Minibinder design against a DUF7668 domain-containing protein

An aspartate on an exposed strand, with hydrophobic side chains close by, marks the binding site on this DUF7668 domain-containing protein from Gammaproteobacteria. The starting design, a helical minibinder of 64 residues, meets it with both an arginine and a lysine.

Target sequence: MSQNIVAVEDEHASHPIATDWRPMLAEVVERFVKGDFNLSNPVSGVLPVETDVARHNKDYVTSYGQPLASLSNEVWNSSCAQWMGTHWDIIIDLCTATDGISDLVLTGKVVNINGKAMFTVGLIYVP

Starting binder: MSINEMKAAIEEAIEKGEVKRLMELLEMVKDDKDALRKIQEHFKGRRTDAAKFYLKFVFDYLNQ

Co-folded model of the target and the binder:
Amino acid sequence: MSQNIVAVEDEHASHPIATDWRPMLAEVVERFVKGDFNLSNPVSGVLPVETDVARHNKDYVTSYGQPLASLSNEVWNSSCAQWMGTHWDIIIDLCTATDGISDLVLTGKVVNINGKAMFTVGLIYVP
Amino acid sequence: MSINEMKAAIEEAIEKGEVKRLMELLEMVKDDKDALRKIQEHFKGRRTDAAKFYLKFVFDYLNQ
């Protein structure tokens, strides 16, 4: 039986990304795989992408030189969430066609509003 | 605290996964962009959860 991970409000240490958030996060990455860094059509639970963020992410991935690939299930073992007092900062390890799990991360934040997780897309880069 | 003492404290907190301690250490240098850049370069490429968050926080301060 796979474990259901719930969001944890722990300011001291990071935790796995909540299981309930993973479908929307994976869908965001699928859009990026297809070259849609702006999320031209909305993704449920995801706020509009800021123009400079989309531009950065497109340029960074292009210059990285390997195409993004769909997230494998293994990314959730190394991806993480940190409670910041009002929201979670999250870091998702990204996959490329060449490397599988790569050095690239997608950052962002999740705010829980009336029981609904709302995701803001952050920057893609190598930490 | 010297930059070398700061680096050693960060290293220890990363190894222990102590994100709150990392935020306390970052607070001490948040207004010193030269120190932040040196720290960023020293810890670049670390892949533990705590290191990834610490480097994200450093990145955010450098770009504020």
């Amino acid at each position: 039986m796979s474990q259901n991970i719930v969001a944890v409000e722990d300011e001291h240490a990071s935790h796995p990304i909540a299981t309930d958030w993973r479908p929307m996060l994976a869908e965001v990455v699928e859009r990026f795989v297809k070259g849609d860094f702006n999320l031209s059509n909305p993704v449920s639970g995801v706020l509009p992408v800021e123009t400079d963020v989309a531009r950065h992410n497109k340029d960074y991935v292009t210059s990285y030189g390997q195409p993004l690939a769909s997230l494998s299930n293994e990314v959730w073992n190394s991806s993480c969430a940190q409670w910041m007092g009002t929201h979670w900062d999250i870091i998702i390890d990204l996959c490329t066609a060449t490397d599988g799990i790569s050095d690239l991360v997608l950052t962002g934040k999740v705010v829980n509003i009336n029981g609904k997780a709302m995701f803001t897309v952050g920057l893609i880069y190598v930490p | 605290m010297s930059i070398n003492e700061m680096k050693a404290a960060i290293e220890e907190a990363i190894e222990k996964g102590e994100v709150k301690r990392l935020m306390e250490l970052l607070e001490m240098v948040k207004d010193d962009k030269d120190a932040l850049r040196k720290i960023q370069e020293h810890f670049k490429g670390r892949r533990t959860d705590a290191a990834k968050f610490y480097l994200k926080f450093v990145f955010d301060y450098l770009n504020q």

All structures and binding effects here are computed, and none is measured.

The aspartate is target D93. Binder helix 4 lies across the strands carrying it and target Q82, D89 and I91, while helix 2 reaches the target loop at E11 and H12. Each mutant is made from, and compared with, the best binder so far, called the template. Mutations always refer to the binder.

Mutant 1. Our calculations indicate that F57W+F59V favors complex formation. W57 keeps the packing on target M84 and adds a hydrogen bond to target D89, which a phenylalanine side chain cannot donate. Position 59 trades target L123 for Y125. Elsewhere, binder M23, R47 and D49 gain packing, while V19 and K20 lose their backbone hydrogen bonds to target H12. Either mutation could account for the gain, and both enter the template.

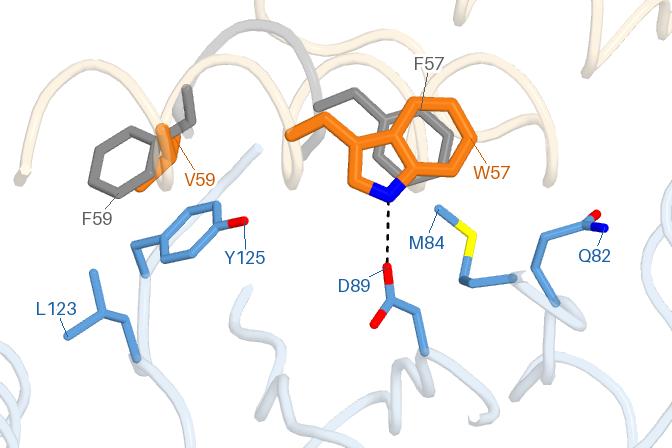
F57W+F59V near target M84, D89, L123 and Y125, with old side chains in gray, new ones in orange and target residues in blue. Dashes in these pictures mark polar contacts in a single prediction; the text goes by what most predictions agree on, which may be fewer bonds.

Mutant 2. With M23Q+K56Q in place, predicted binding is weaker than for the template. Q56 still hydrogen-bonds to target D89 and touches T107, but gives up the lysine's salt bridge and its packing on target I91. Q23 only grazes target M84. Losing either the charge pair or the nonpolar contact could explain the drop, and the template stays.

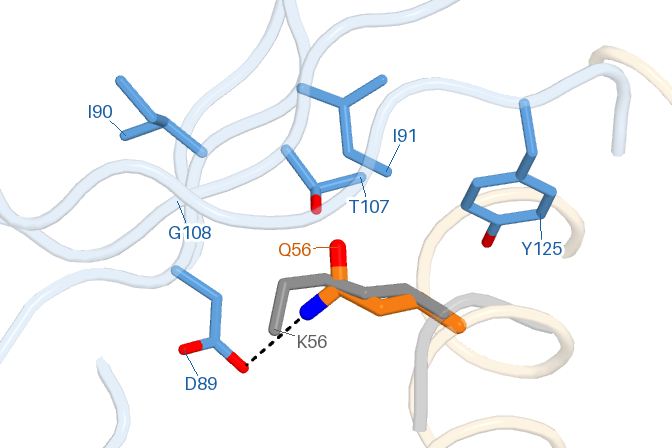
K56Q beside target D89, I91 and T107.

Mutant 3. K20L+R47H+N63A gives a binder predicted to bind much more weakly than the template. The binder shifts, and none of the new residues holds a steady contact. Gone are the K20 salt bridge to target E11, the N63 packing on target L123, and the R47 links to target D93, D103 and P127. Histidine, shorter and mostly uncharged, is probably a poor substitute for arginine between two aspartates, though its share is not isolated.

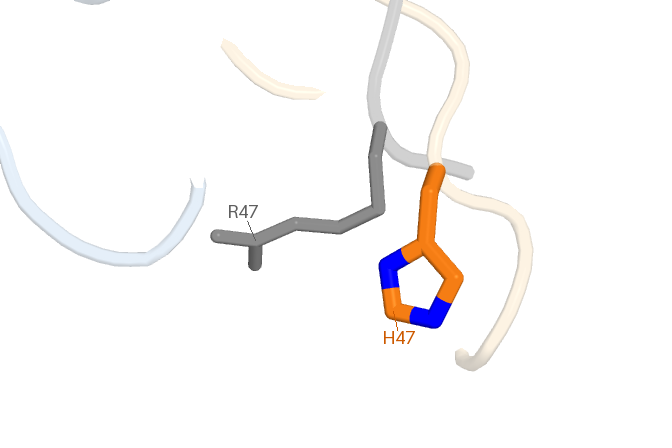
R47H, with the old binder laid onto the new pose and no target residue close enough to draw.

Mutant 4. K20G+D49E is predicted to disfavor binding. G20 loses the lysine's contacts with target E11 and H12. E49 keeps the hydrogen bond to target S14 and the packing on C80, but no longer packs on S14. Glycine offers no side chain and tends to loosen helices, which may matter here. Neither mutation is kept.

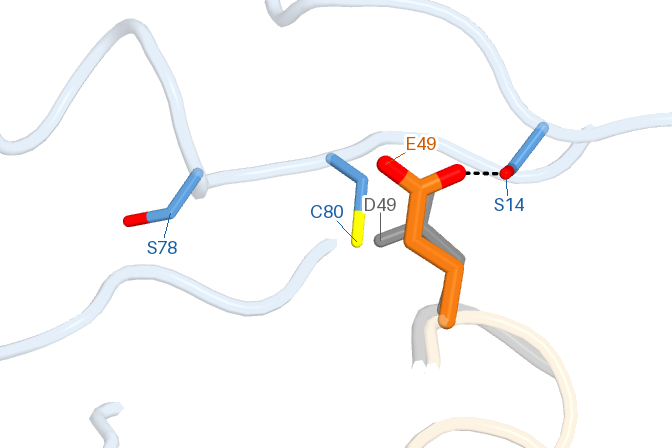
D49E among target S14, S78 and C80.

Mutant 5. The calculations indicate that V19S+K44F+R47K disfavors complex formation. S19 hydrogen-bonds to target Q82 and the H12 backbone, and F44 gains packing on target V126 and P127. K47, however, makes only a salt bridge to target D103, whereas arginine paired with D93 and bonded to the D103 backbone. This suggests that position 47 needs the reach and multiple donors of arginine as well as its charge.

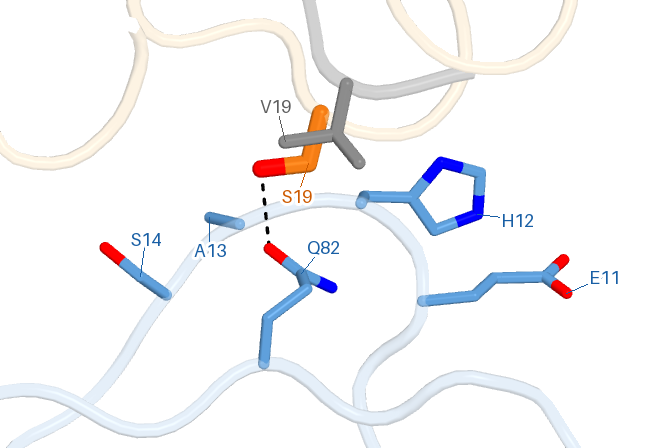
V19S near target H12, A13 and Q82.

Mutant 6. With K20L+M28E in place, modelled binding is stronger than for the template. L20 gives up the salt bridge to target E11 and only brushes E11 and H12, while position 28 has no steady target contact before or after. The contacts do not explain the gain, but the salt bridge appears dispensable, making K20L a less likely cause of the drop in mutant 3. Both mutations join the template.

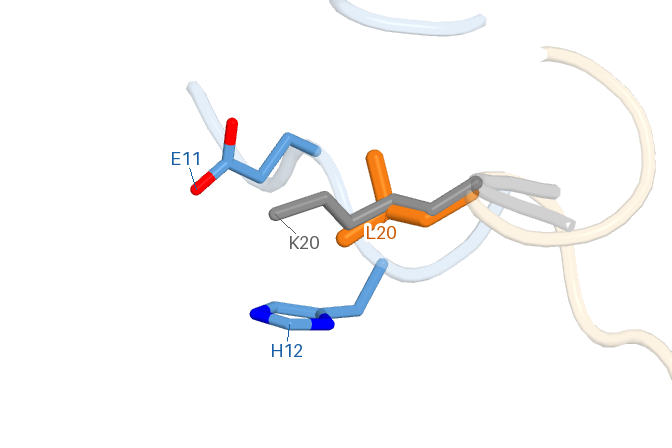
K20L beside target E11 and H12.

Mutant 7. The K7F+Y54A binder is expected to bind about as strongly as the template. Neither position holds a steady target contact with either side chain. Binder L20 gains packing on target E11 and V19 loses it on H12, with little net effect. The template is unchanged.

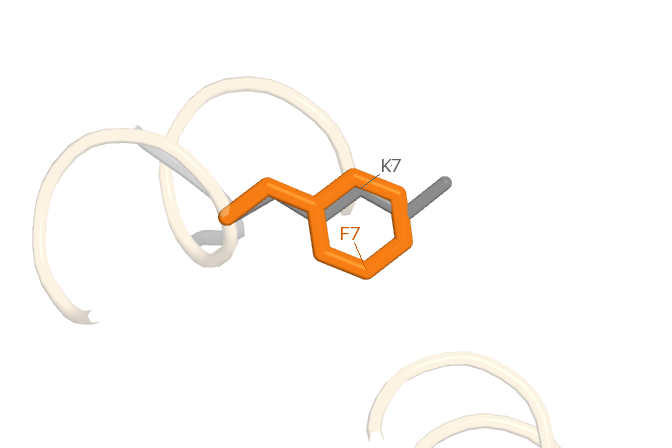
K7F, with no target residue close enough to draw.

Mutant 8. M23I+L55K strongly disfavors binding in the prediction. I23 all but loses target M84. K55 still packs on target P127, but binder R47 loses that proline and its bond to the D103 backbone, and F53 loses target I90. A new positive charge near R47 may disturb its placement, or the shorter, branched I23 may seat helix 2 poorly.

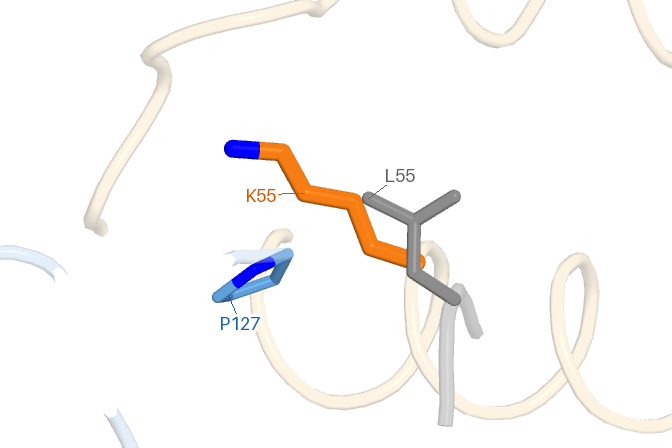
L55K next to target P127.

Mutant 9. Our calculations indicate that F53M+V59G strongly disfavors complex formation. M53 keeps target C80, Q82, D89 and I91 but not the ring's contacts with S14, A81 and I90. G59 leaves target Y125 uncovered, and binder G45 and L55 both lose target P127. New helix 2 contacts at target H12 and A13 do not compensate. A glycine within the main binding helix is a plausible cause.

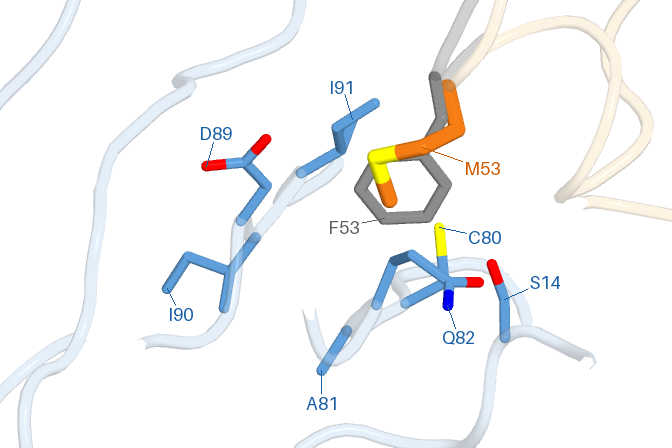
F53M among target S14, C80, Q82, D89 and I91.

Mutant 10. With M23R+F53M+L55I in place, predicted binding is stronger than for the template. R23 and I55 keep their predecessors' packing on target M84 and P127, and M53 covers only target Q82, D89 and I91. Binder L20 now packs on target E11 and H12, while D49 loses its hydrogen bond to S14. The source of the gain is unclear, but methionine can evidently serve at 53, which points toward V59G in mutant 9. All three mutations are carried forward.

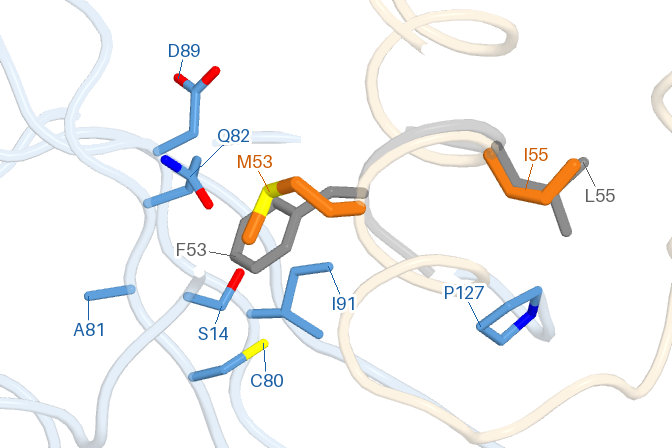
F53M+L55I with target Q82, D89, I91 and P127.

Mutant 11. G45W+D49Y+M53V yields a binder predicted to bind far more weakly than the template. W45 packs on target V126 but loses the glycine's backbone hydrogen bond to P127. Y49 spreads over target P16 and N77 to C80, while V53 reaches only target Q82. Binder R47 also loses target D103, and R23 loses M84. The added bulk at the edges seems not to make up for thinner packing at the center.

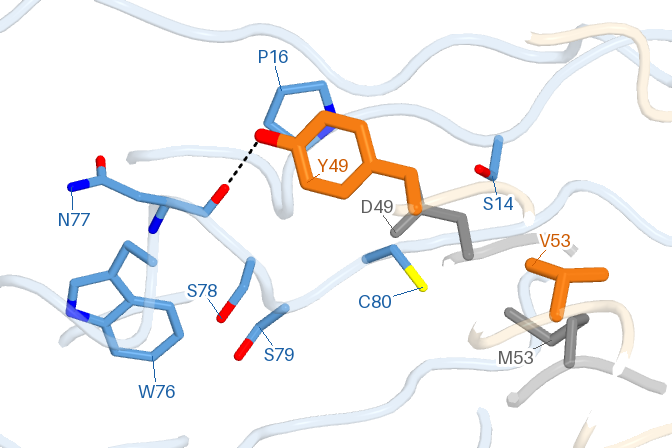
D49Y+M53V near target S14, P16, N77, S78 and C80.

Mutant 12. M53R+K56S is predicted to disfavor binding strongly. R53 keeps the methionine's partners and adds a hydrogen bond to the target D89 backbone. S56 retains only target I91, losing T107 and the salt bridge to D89, and binder K52 slips off I91. Losing the long cation at 56 probably hurts, as in mutant 2, and burying a charge at 53 may add to the cost.

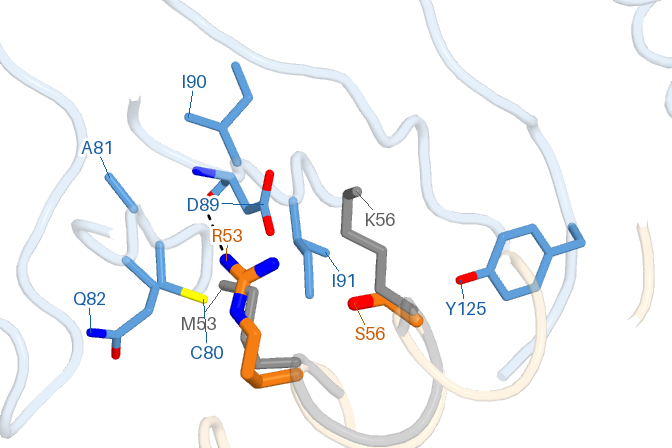
M53R+K56S over target Q82, D89 and I91.

Mutant 13. The calculations indicate that R23Y+R47M strongly disfavors complex formation. No reliable arrangement of the complex emerges, so new contacts cannot be read. Methionine cannot form the salt bridge to target D93 or the side-chain bond to the D103 backbone, which fits the earlier results at 47. Y23, replacing a contact with target M84, may also contribute.

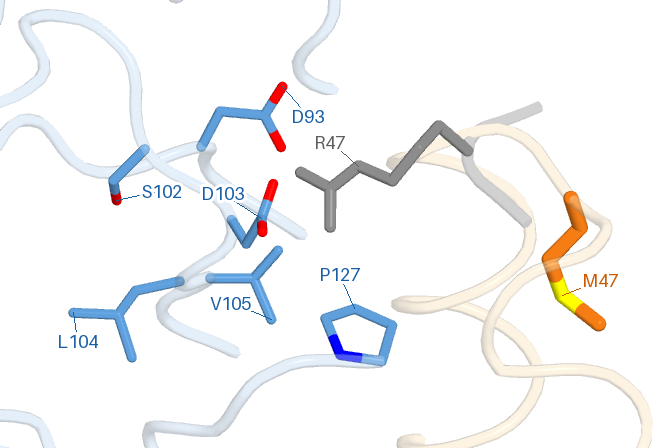
R47M laid onto the earlier design's pose, near target D93, D103 and P127.

Mutant 14. With V19K+R23F+W57E in place, modelled binding is much weaker than for the template. K19 keeps target H12 and Q82 but loses A13, and F23 still packs on target M84. E57 gives up the tryptophan's M84 packing and hydrogen bond, and sets a negative charge beside target D89. That repulsion is the likeliest explanation, although it is not tested alone.

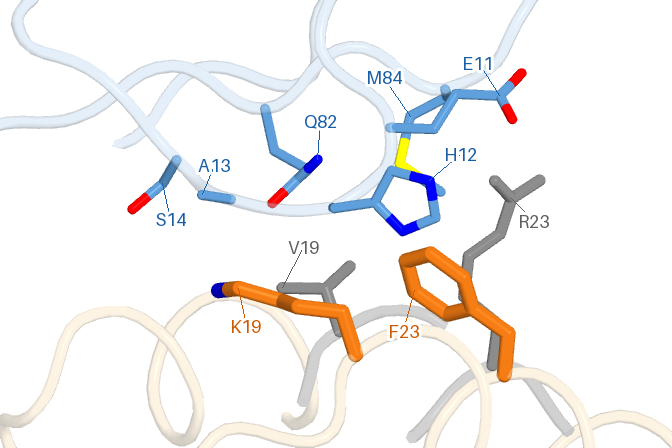
V19K+R23F near target H12, A13, Q82 and M84.

Mutant 15. The V19A+K56R binder is expected to bind about as well as the template. R56 preserves the salt bridge to target D89 and the packing on I91 and T107, and adds bonds to the I90 and G108 backbone. A19 loses target Q82 but bonds to the H12 backbone. Either long cation appears to suit position 56, though the extra bonds bring no net gain here. The template keeps V19 and K56.

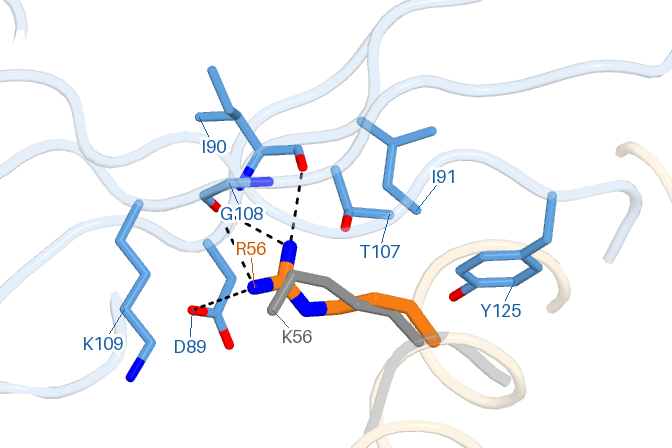
K56R among target D89, I90, I91, T107 and G108.

Mutant 16. G45Q+K52W strongly disfavors predicted binding, and the binder finds no dependable placement. In the template, K52 pairs with target D93, bonds to the S78 backbone and packs on I91 and P127. Tryptophan is bulky and cannot supply the charge pair. Q45 may also strain the loop where glycine bonds to the target P127 backbone.

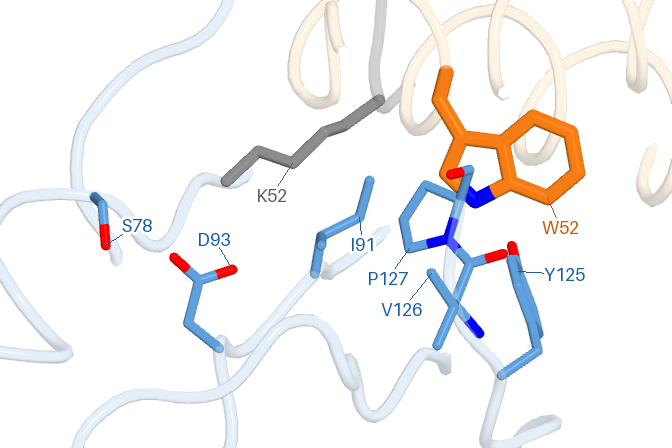
K52W laid onto the earlier design's pose, near target S78, I91, D93 and P127.

Mutant 17. Our calculations indicate that L20W+K56I+V59I disfavors complex formation. W20 keeps target H12 but loses E11, and I59 packs on target Y125 as valine does. I56 covers target I91, T107 and Y125 but leaves D89 without its salt bridge. Together with the other results at 56, this suggests that hydrophobic packing does not replace the charge.

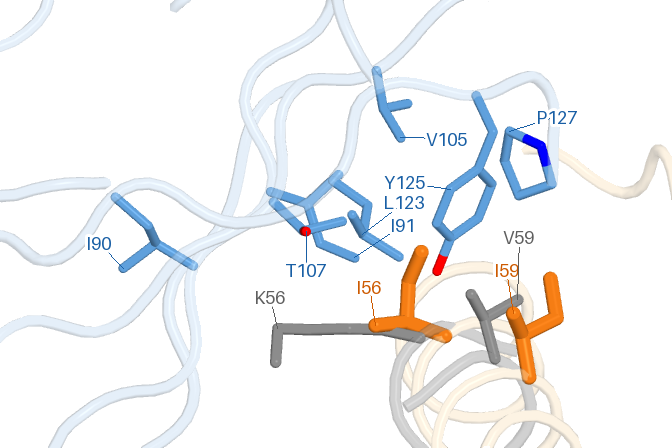
K56I+V59I against target I91, T107 and Y125.

Mutant 18. With L20Q+K52F+W57L in place, predicted binding is far weaker than for the template, and the position of the binder is uncertain. F52 cannot pair with target D93, L57 cannot hydrogen-bond to target D89, and Q20 replaces the leucine at target E11 and H12. Removing polar partners from both aspartates may be too costly.

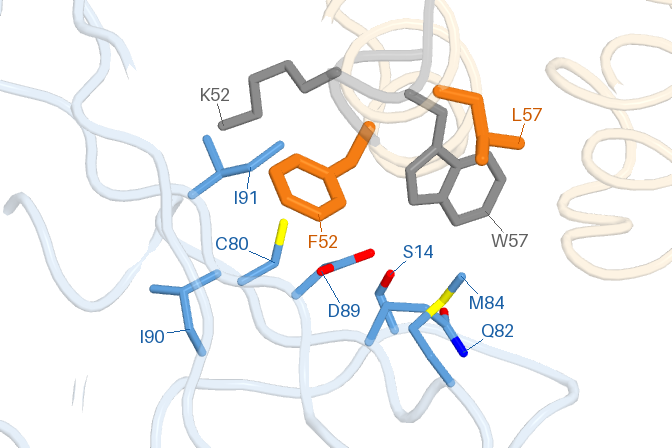
K52F+W57L laid onto the earlier design's pose, with target Q82, M84, D89 and I91.

Mutant 19. R23V+K52L gives a binder expected to bind much more weakly than the template, again without a trustworthy model of the complex. Leucine is smaller than the aromatics tried at 52, so the shared problem may be the loss of lysine's bonds to target D93 and S78 more than crowding. V23 may also be too short to reach target M84.

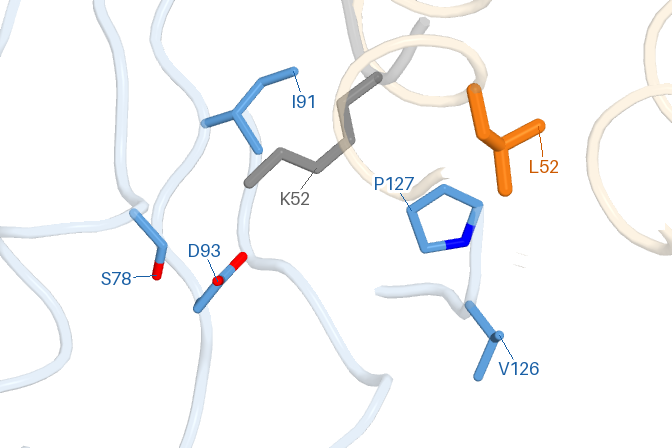
K52L laid onto the earlier design's pose, near target S78, I91, D93 and P127.

The best design overall is mutant 10, which carries K20L+M23R+M28E+F53M+L55I+F57W+F59V relative to the start. It is predicted to bind far better than the starting design, and its interface is modelled with confidence.

Final binder: MSINEMKAAIEEAIEKGEVLRLRELLEEVKDDKDALRKIQEHFKGRRTDAAKMYIKWVVDYLNQ

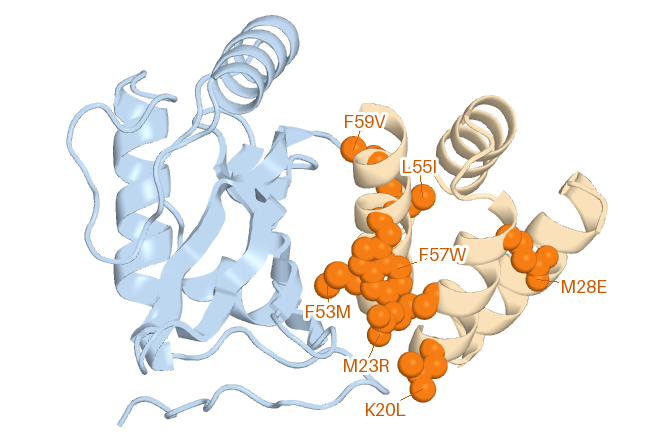
The whole final complex, with the target in pale blue, the binder in pale orange and side chains that differ from the start as orange spheres.

The predictions favor a binder that meets the target's aspartates with long, positive side chains, though every mutant combines changes and individual roles are inferred. Binder R47 and K52 both pair with target D93, and bond to the backbone at D103 and S78 respectively. Every mutant replacing either fares worse, even with lysine at 47. Target D89 is best served by lysine or arginine at binder position 56, alongside W57, which donates a hydrogen bond and covers target M84.

Around these charges, the predictions favor nonpolar packing from helix 4: methionine or phenylalanine at 53 over target Q82 and I91, isoleucine or leucine at 55 against target P127, and valine at 59 on target Y125. Binder G45 is best kept for its backbone bond to target P127, and D49 for its modest fit against target S14 and C80. On helix 2, the favored designs reach target M84 with a long, flexible arginine or methionine at 23, while V19 and L20 rest on the target H12 loop without needing a salt bridge to E11.

The changes to avoid, on these predictions, are uncharged residues at binder positions 47, 52 and 56, an acid at 57 facing target D89, a charge at 53 or 55, and glycine in the contacting helices. Added aromatic bulk at the edges does not appear to compensate for losing the central contacts.